User: An arginine juts from a helix of the glutaredoxin domain-containing protein from Planctomycetota, in a site flanked by loops. What does an antibody Fv need to bind there?

Target: MNPTGELLVFTQETCPKCDEAKKKLKAAGMEYKEIRVDTIEGRAEFALHISSINTTPAFYYNGAEYRKVEDVLKQRGK

Starting Fv: VH: QVHLQQSGAELLRPGTSVKMSCKASGYNTNIYRMGWTKQRPGHGLEWIGDIVPISGKANYNEKFKGKATLTADKSSSTAYMQFSSLTSEDSAIYYCARATEDKPGLGTFAYWGQGTSVTVSS VL: DIILTQDELSNPVTSGESVSISCRSSKSLLDDNGDKGFNWFLQRPGQSPQLLIYLASKRSSGVSDRFSGSGSGTDFTLEISRVKAEDVGVYYCQQTLELPYTFGGGTKLEIK

Model: None of these antibodies has been made or assayed, so the structures and binding effects are all predictions. Numbering runs sequentially along each chain. Each design is compared with the template, the best variant so far, which is initially your starting Fv.

User: What do heavy-chain I31F and T100Q do?

Model: They are expected to hurt. F31 gains a backbone hydrogen bond to target R43 but gives up target I40, while position 100 loses its own backbone bond to R43. Either substitution could be responsible.

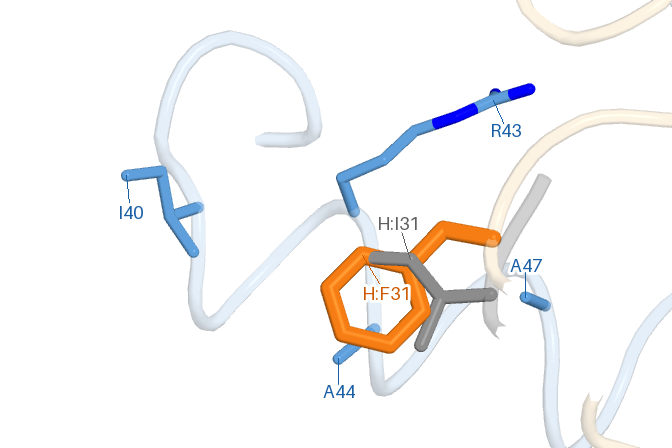
Heavy-chain I31F near target I40, R43 and A44, with the old side chain gray, the new one orange and the target's residues blue. These views use one predicted model apiece and draw its polar contacts as dashes; the text counts only contacts that most of the models share.

User: And heavy-chain N59S with light-chain T96D?

Model: This design is predicted to bind worse. N59 hydrogen-bonds to the backbone of target S51, which the shorter serine seems unable to reach. Light-chain position 96 only grazes target N54 either way.

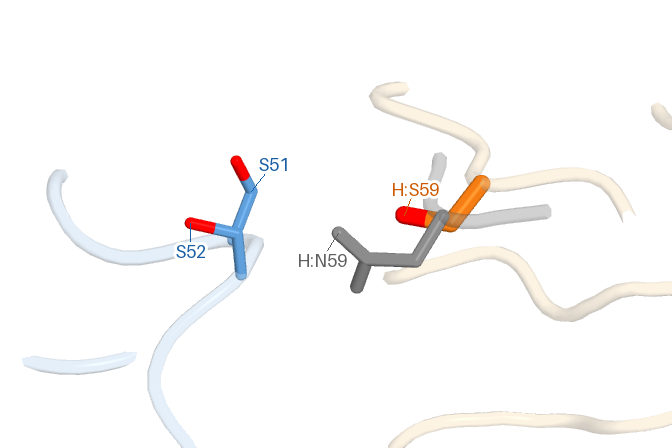
Heavy-chain N59S beside target S51 and S52.

User: What about heavy-chain R33Y and A99W?

Model: Predicted binding is about the same. Y33 keeps arginine's hydrogen bond to the backbone of target I53 but merely rests against S51. W99 meets target N54, while heavy-chain T100 loses its bond to target R43, so gains and losses may cancel.

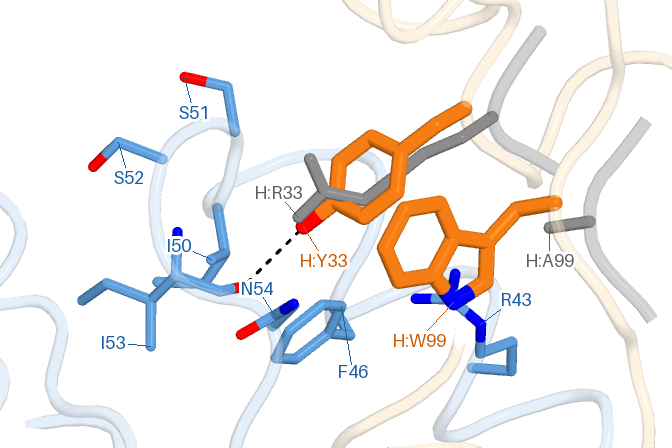
Heavy-chain R33Y and A99W with target R43, S51, I53 and N54.

User: Heavy-chain I54F and S55N?

Model: These are expected to hurt badly. I54 lies against A47 and L48 on the target helix, whereas phenylalanine retains only L48. A new hydrogen bond from N55 to the backbone of target A47 apparently cannot compensate.

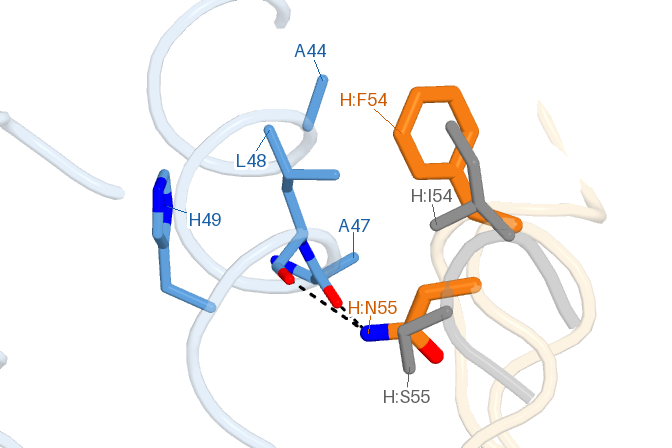
Heavy-chain I54F and S55N beside target A47 and L48.

User: How do heavy-chain R33K and P104K fare?

Model: The pair is predicted to bind better and becomes the template. K33 keeps the hydrogen bond to the target's S51 backbone and trades I53 for N54. K104 settles against target Q12, which proline hardly reached, and neighboring heavy-chain K103 gains a backbone bond to Q12. The credit cannot be divided.

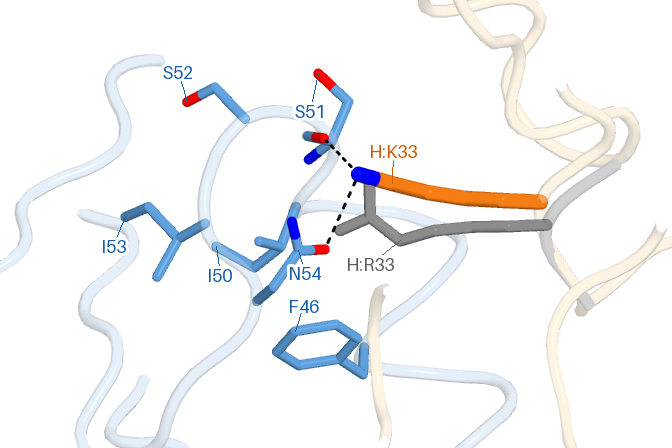
Heavy-chain R33K near target S51, I53 and N54.

User: What does heavy-chain V52F do alone?

Model: It is expected to help and is carried forward. Valine contacts target A47 and S51, and phenylalanine extends to F46 and I50 too. The ring probably covers this hydrophobic patch more fully, outweighing hydrogen bonds lost by heavy-chain K33 and K57.

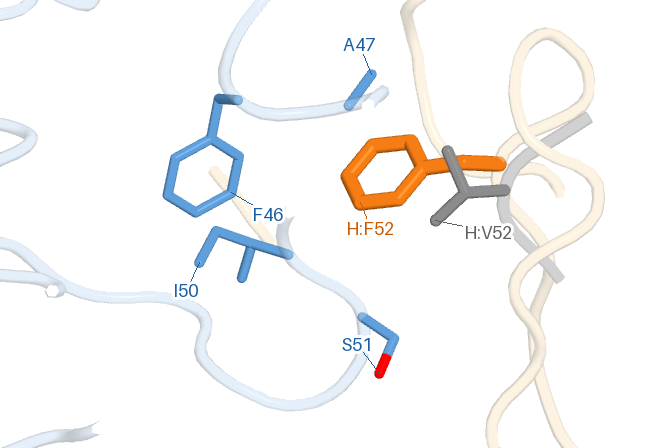
Heavy-chain V52F with target F46, A47, I50 and S51.

User: And heavy-chain N59T?

Model: No real change is predicted, so the template keeps N59. Threonine preserves the hydrogen bond to the target's S51 backbone and the contact with S52, which may explain why it is tolerated.

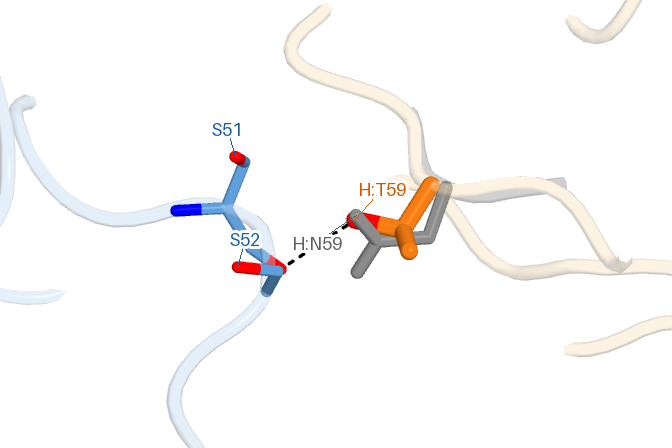
Heavy-chain N59T beside target S51 and S52.

User: What about heavy-chain Y32D with K57Q?

Model: This design is predicted to bind far worse. D32 forms a salt bridge with target R43, but that arginine loses its packing against both the tyrosine and heavy-chain L106. Q57 bonds to the target's L48 backbone while losing H49. Charge pairing may be a poor substitute for enclosing R43, though K57Q could also be costly.

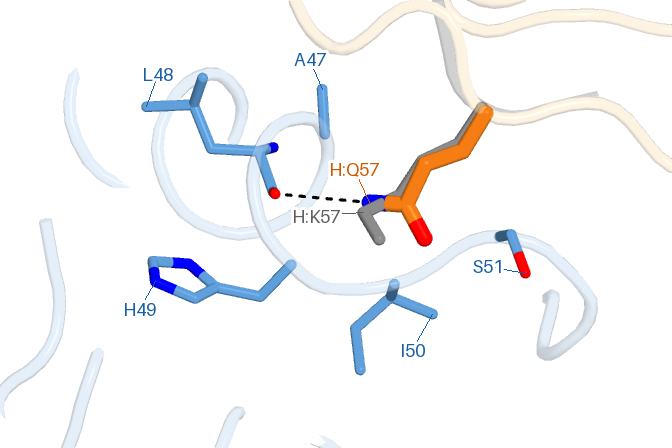
Heavy-chain K57Q near target L48, H49 and S51.

User: Heavy-chain F52W and G107S?

Model: They are expected to make little difference and are not kept. Tryptophan still covers target F46 and A47 and bonds to the backbone of I50 and S51, while S107 bonds to target N54. Losses elsewhere, including the bond from heavy-chain K33 to target S51, may offset this.

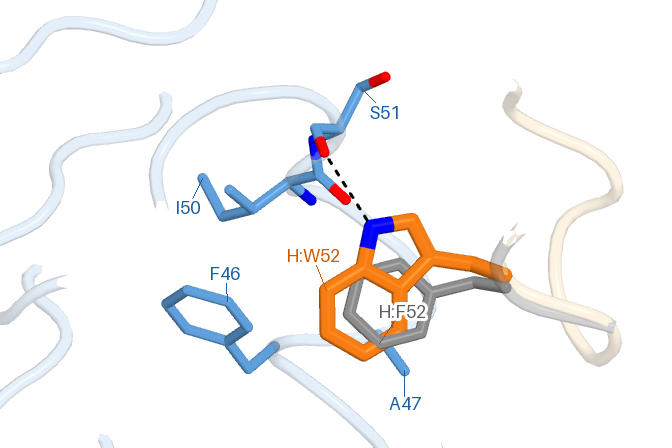
Heavy-chain F52W with target F46, A47, I50 and S51.

User: What happens with light-chain D32S and Y101L?

Model: Predicted binding holds level, and the template stays. Serine touches target K17 as aspartate did. Leucine drops the tyrosine's hydrogen bond to target N54, but heavy-chain K33 picks one up there, perhaps compensating.

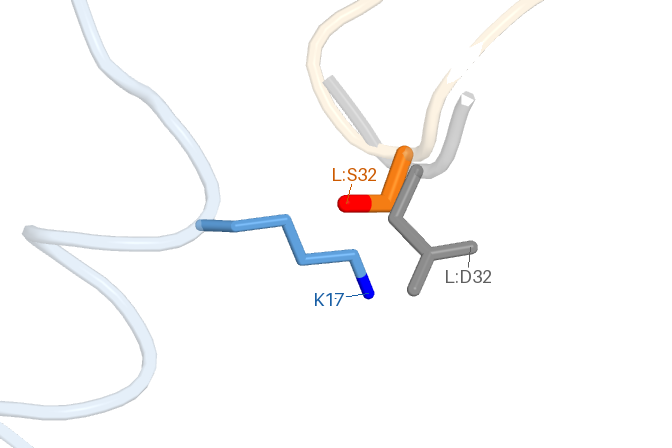
Light-chain D32S beside target K17.

User: And heavy-chain K57H with L106H?

Model: Much worse binding is predicted. L106 nestles among target R43, F46, N54 and T55, while histidine only skims the last two. H57 also loses target L48. Removing leucine's broad nonpolar contact is a plausible cause, though it is not isolated.

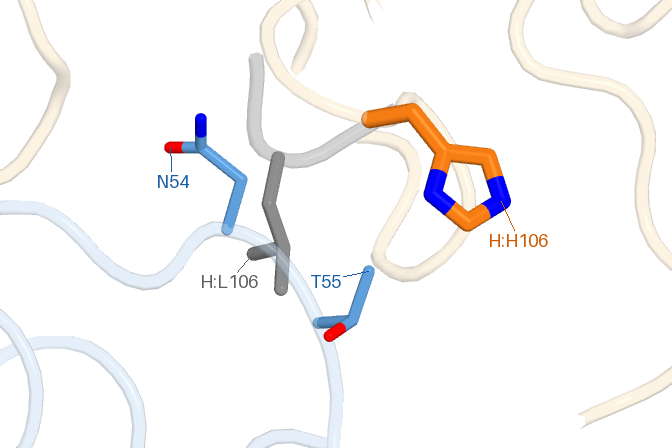
Heavy-chain L106H near target N54 and T55, with the old binder laid onto the new pose.

User: Heavy-chain K57L with light-chain D31S?

Model: These are expected to hurt. Leucine keeps target H49 and S51 but misses L48, which the longer lysine reaches. Light-chain position 31 remains at the fringe of target T55, although nearby light-chain N33 loses its bond to the target's K17 backbone.

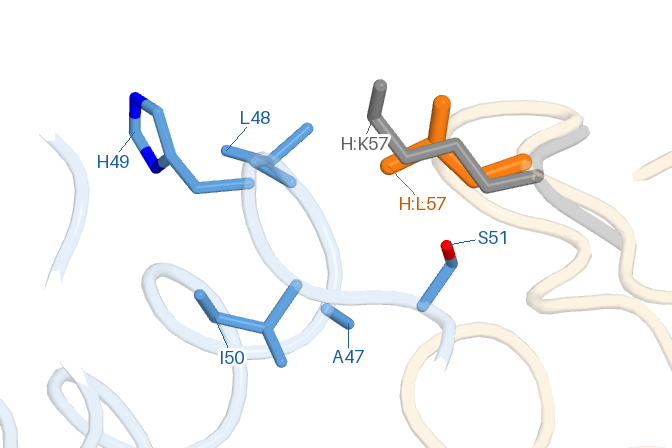
Heavy-chain K57L near target L48, H49 and S51.

User: How about heavy-chain Y32E and F52Y?

Model: The design is predicted to bind worse. Y52 touches the same target residues as phenylalanine, while E32 swaps packing against target R43 for a salt bridge. That points tentatively to position 32, echoing the aspartate design.

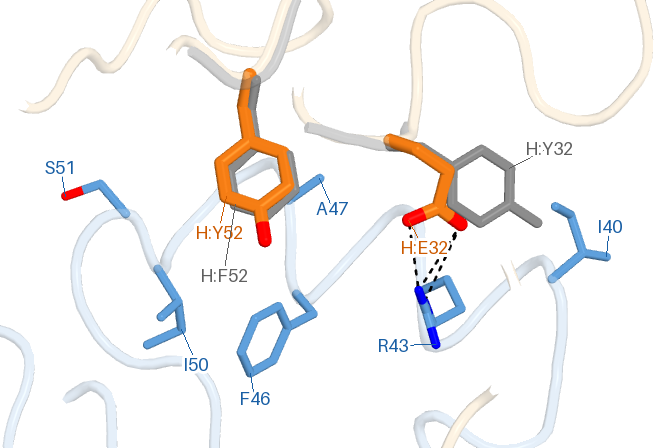
Heavy-chain Y32E and F52Y with target R43, F46, A47 and I50.

User: What does heavy-chain D102Q do?

Model: It is expected neither to help nor to hurt, and is left out. Both side chains make only glancing contact with target R43. Neighboring residues rearrange along the target's Q12 to T14 stretch with no apparent net benefit.

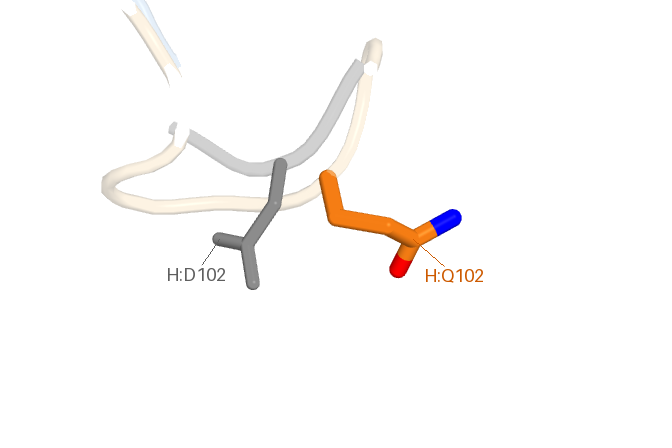
Heavy-chain D102Q, with no target residue close enough to be drawn.

User: And heavy-chain K103S with light-chain L99Y?

Model: Together they are expected to help, and both enter the template. S103 keeps the backbone bond to target Q12, adds a side-chain bond to it, and touches V37 as well as D38. Y99 retains target S52 and hydrogen-bonds to N54. Hydroxyl groups plausibly suit these polar loops, but either substitution could carry the gain.

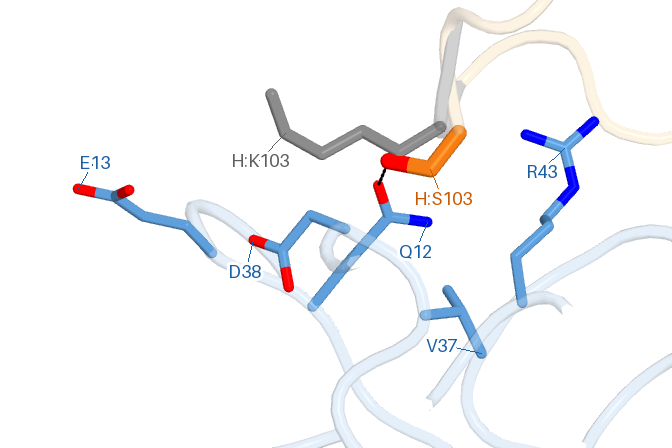
Heavy-chain K103S near target Q12, V37 and D38.

User: What about heavy-chain K33T?

Model: Worse binding is predicted. Lysine hydrogen-bonds to target N54 and the S51 backbone, whereas threonine makes no lasting contact, probably because it is too short.

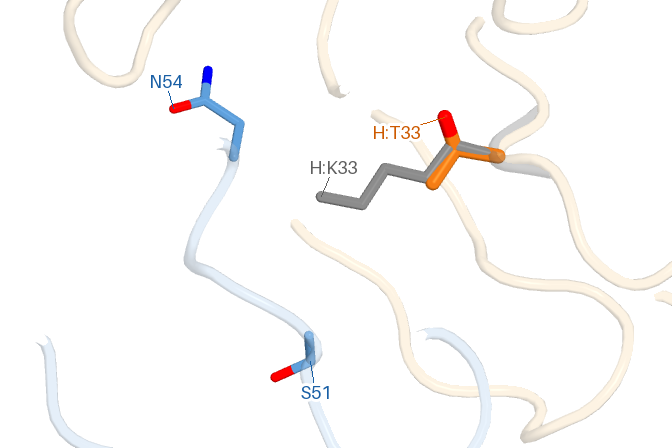
Heavy-chain K33T with target S51 and N54.

User: Heavy-chain Y32V and G107V?

Model: They are expected to hurt greatly. V32 all but loses the tyrosine's contact with target R43. V107 presses against target N54, where glycine left room, so crowding may contribute too.

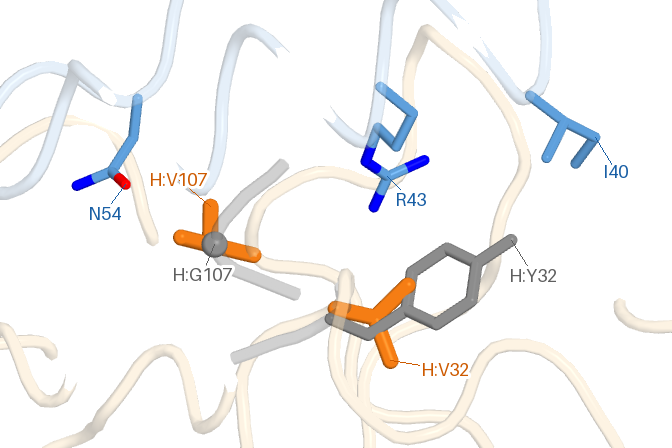
Heavy-chain Y32V and G107V near target I40, R43 and N54.

User: And heavy-chain F52I with G107Y?

Model: This design is predicted to bind much worse. Isoleucine loses target F46 and I50. Y107 reaches target F46, I53 and N54, but heavy-chain K33 loses its bond to N54. The missing ring at 52, the added bulk at 107, or both may be responsible.

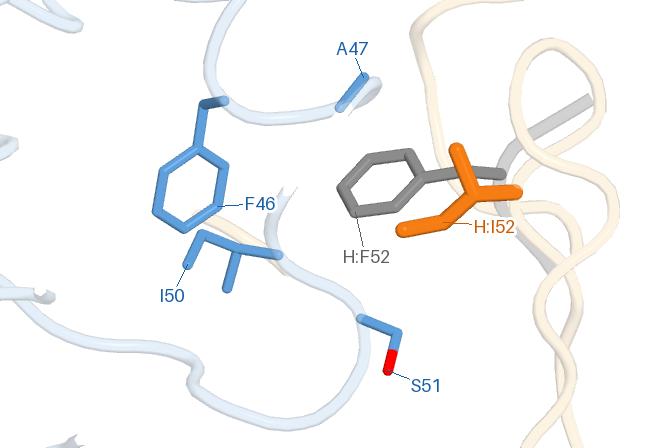
Heavy-chain F52I with target F46, A47, I50 and S51.

User: Which design comes out best overall?

Model: The template carrying heavy-chain R33K, V52F, K103S and P104K with light-chain L99Y. It is predicted to bind far better than the start, and its interface is modelled with confidence.

Final Fv: VH: QVHLQQSGAELLRPGTSVKMSCKASGYNTNIYKMGWTKQRPGHGLEWIGDIFPISGKANYNEKFKGKATLTADKSSSTAYMQFSSLTSEDSAIYYCARATEDSKGLGTFAYWGQGTSVTVSS VL: DIILTQDELSNPVTSGESVSISCRSSKSLLDDNGDKGFNWFLQRPGQSPQLLIYLASKRSSGVSDRFSGSGSGTDFTLEISRVKAEDVGVYYCQQTLEYPYTFGGGTKLEIK

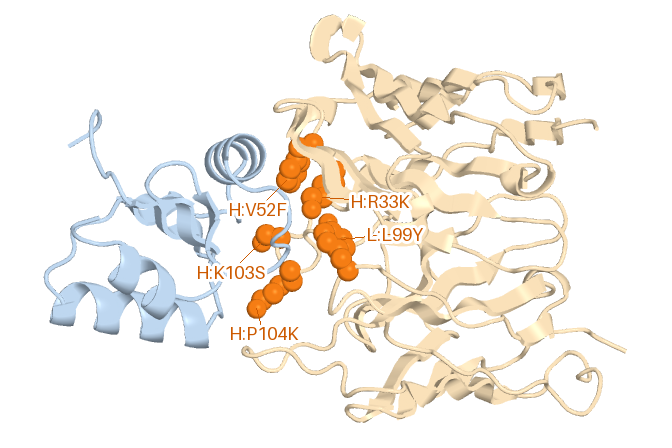
The whole final complex, with the target pale blue, the binder pale orange and side chains that differ from the start as orange spheres.

User: So what does this target want from a binder?

Model: Along the target helix, the predictions favor close packing. The clearest case is an aromatic ring at heavy-chain 52 over target F46, A47 and I50. Heavy-chain Y32 and L106 flank target R43, while heavy-chain I54 and K57 cover the target's A47 to H49 stretch, though support for these four comes only from paired substitutions.

Along the loops, they favor hydrogen-bonding side chains with suitable reach: lysine over threonine at heavy-chain 33 for target S51 and N54, and asparagine or threonine at heavy-chain 59 for the S51 backbone. Heavy-chain S103 and K104 near target Q12, and light-chain Y99 near target N54, belong to favorable pairs.

The predictions disfavor designs that put an acid or valine at heavy-chain 32, histidine at 106, or valine or tyrosine at 107, even when a new salt bridge or extra packing comes with the substitution.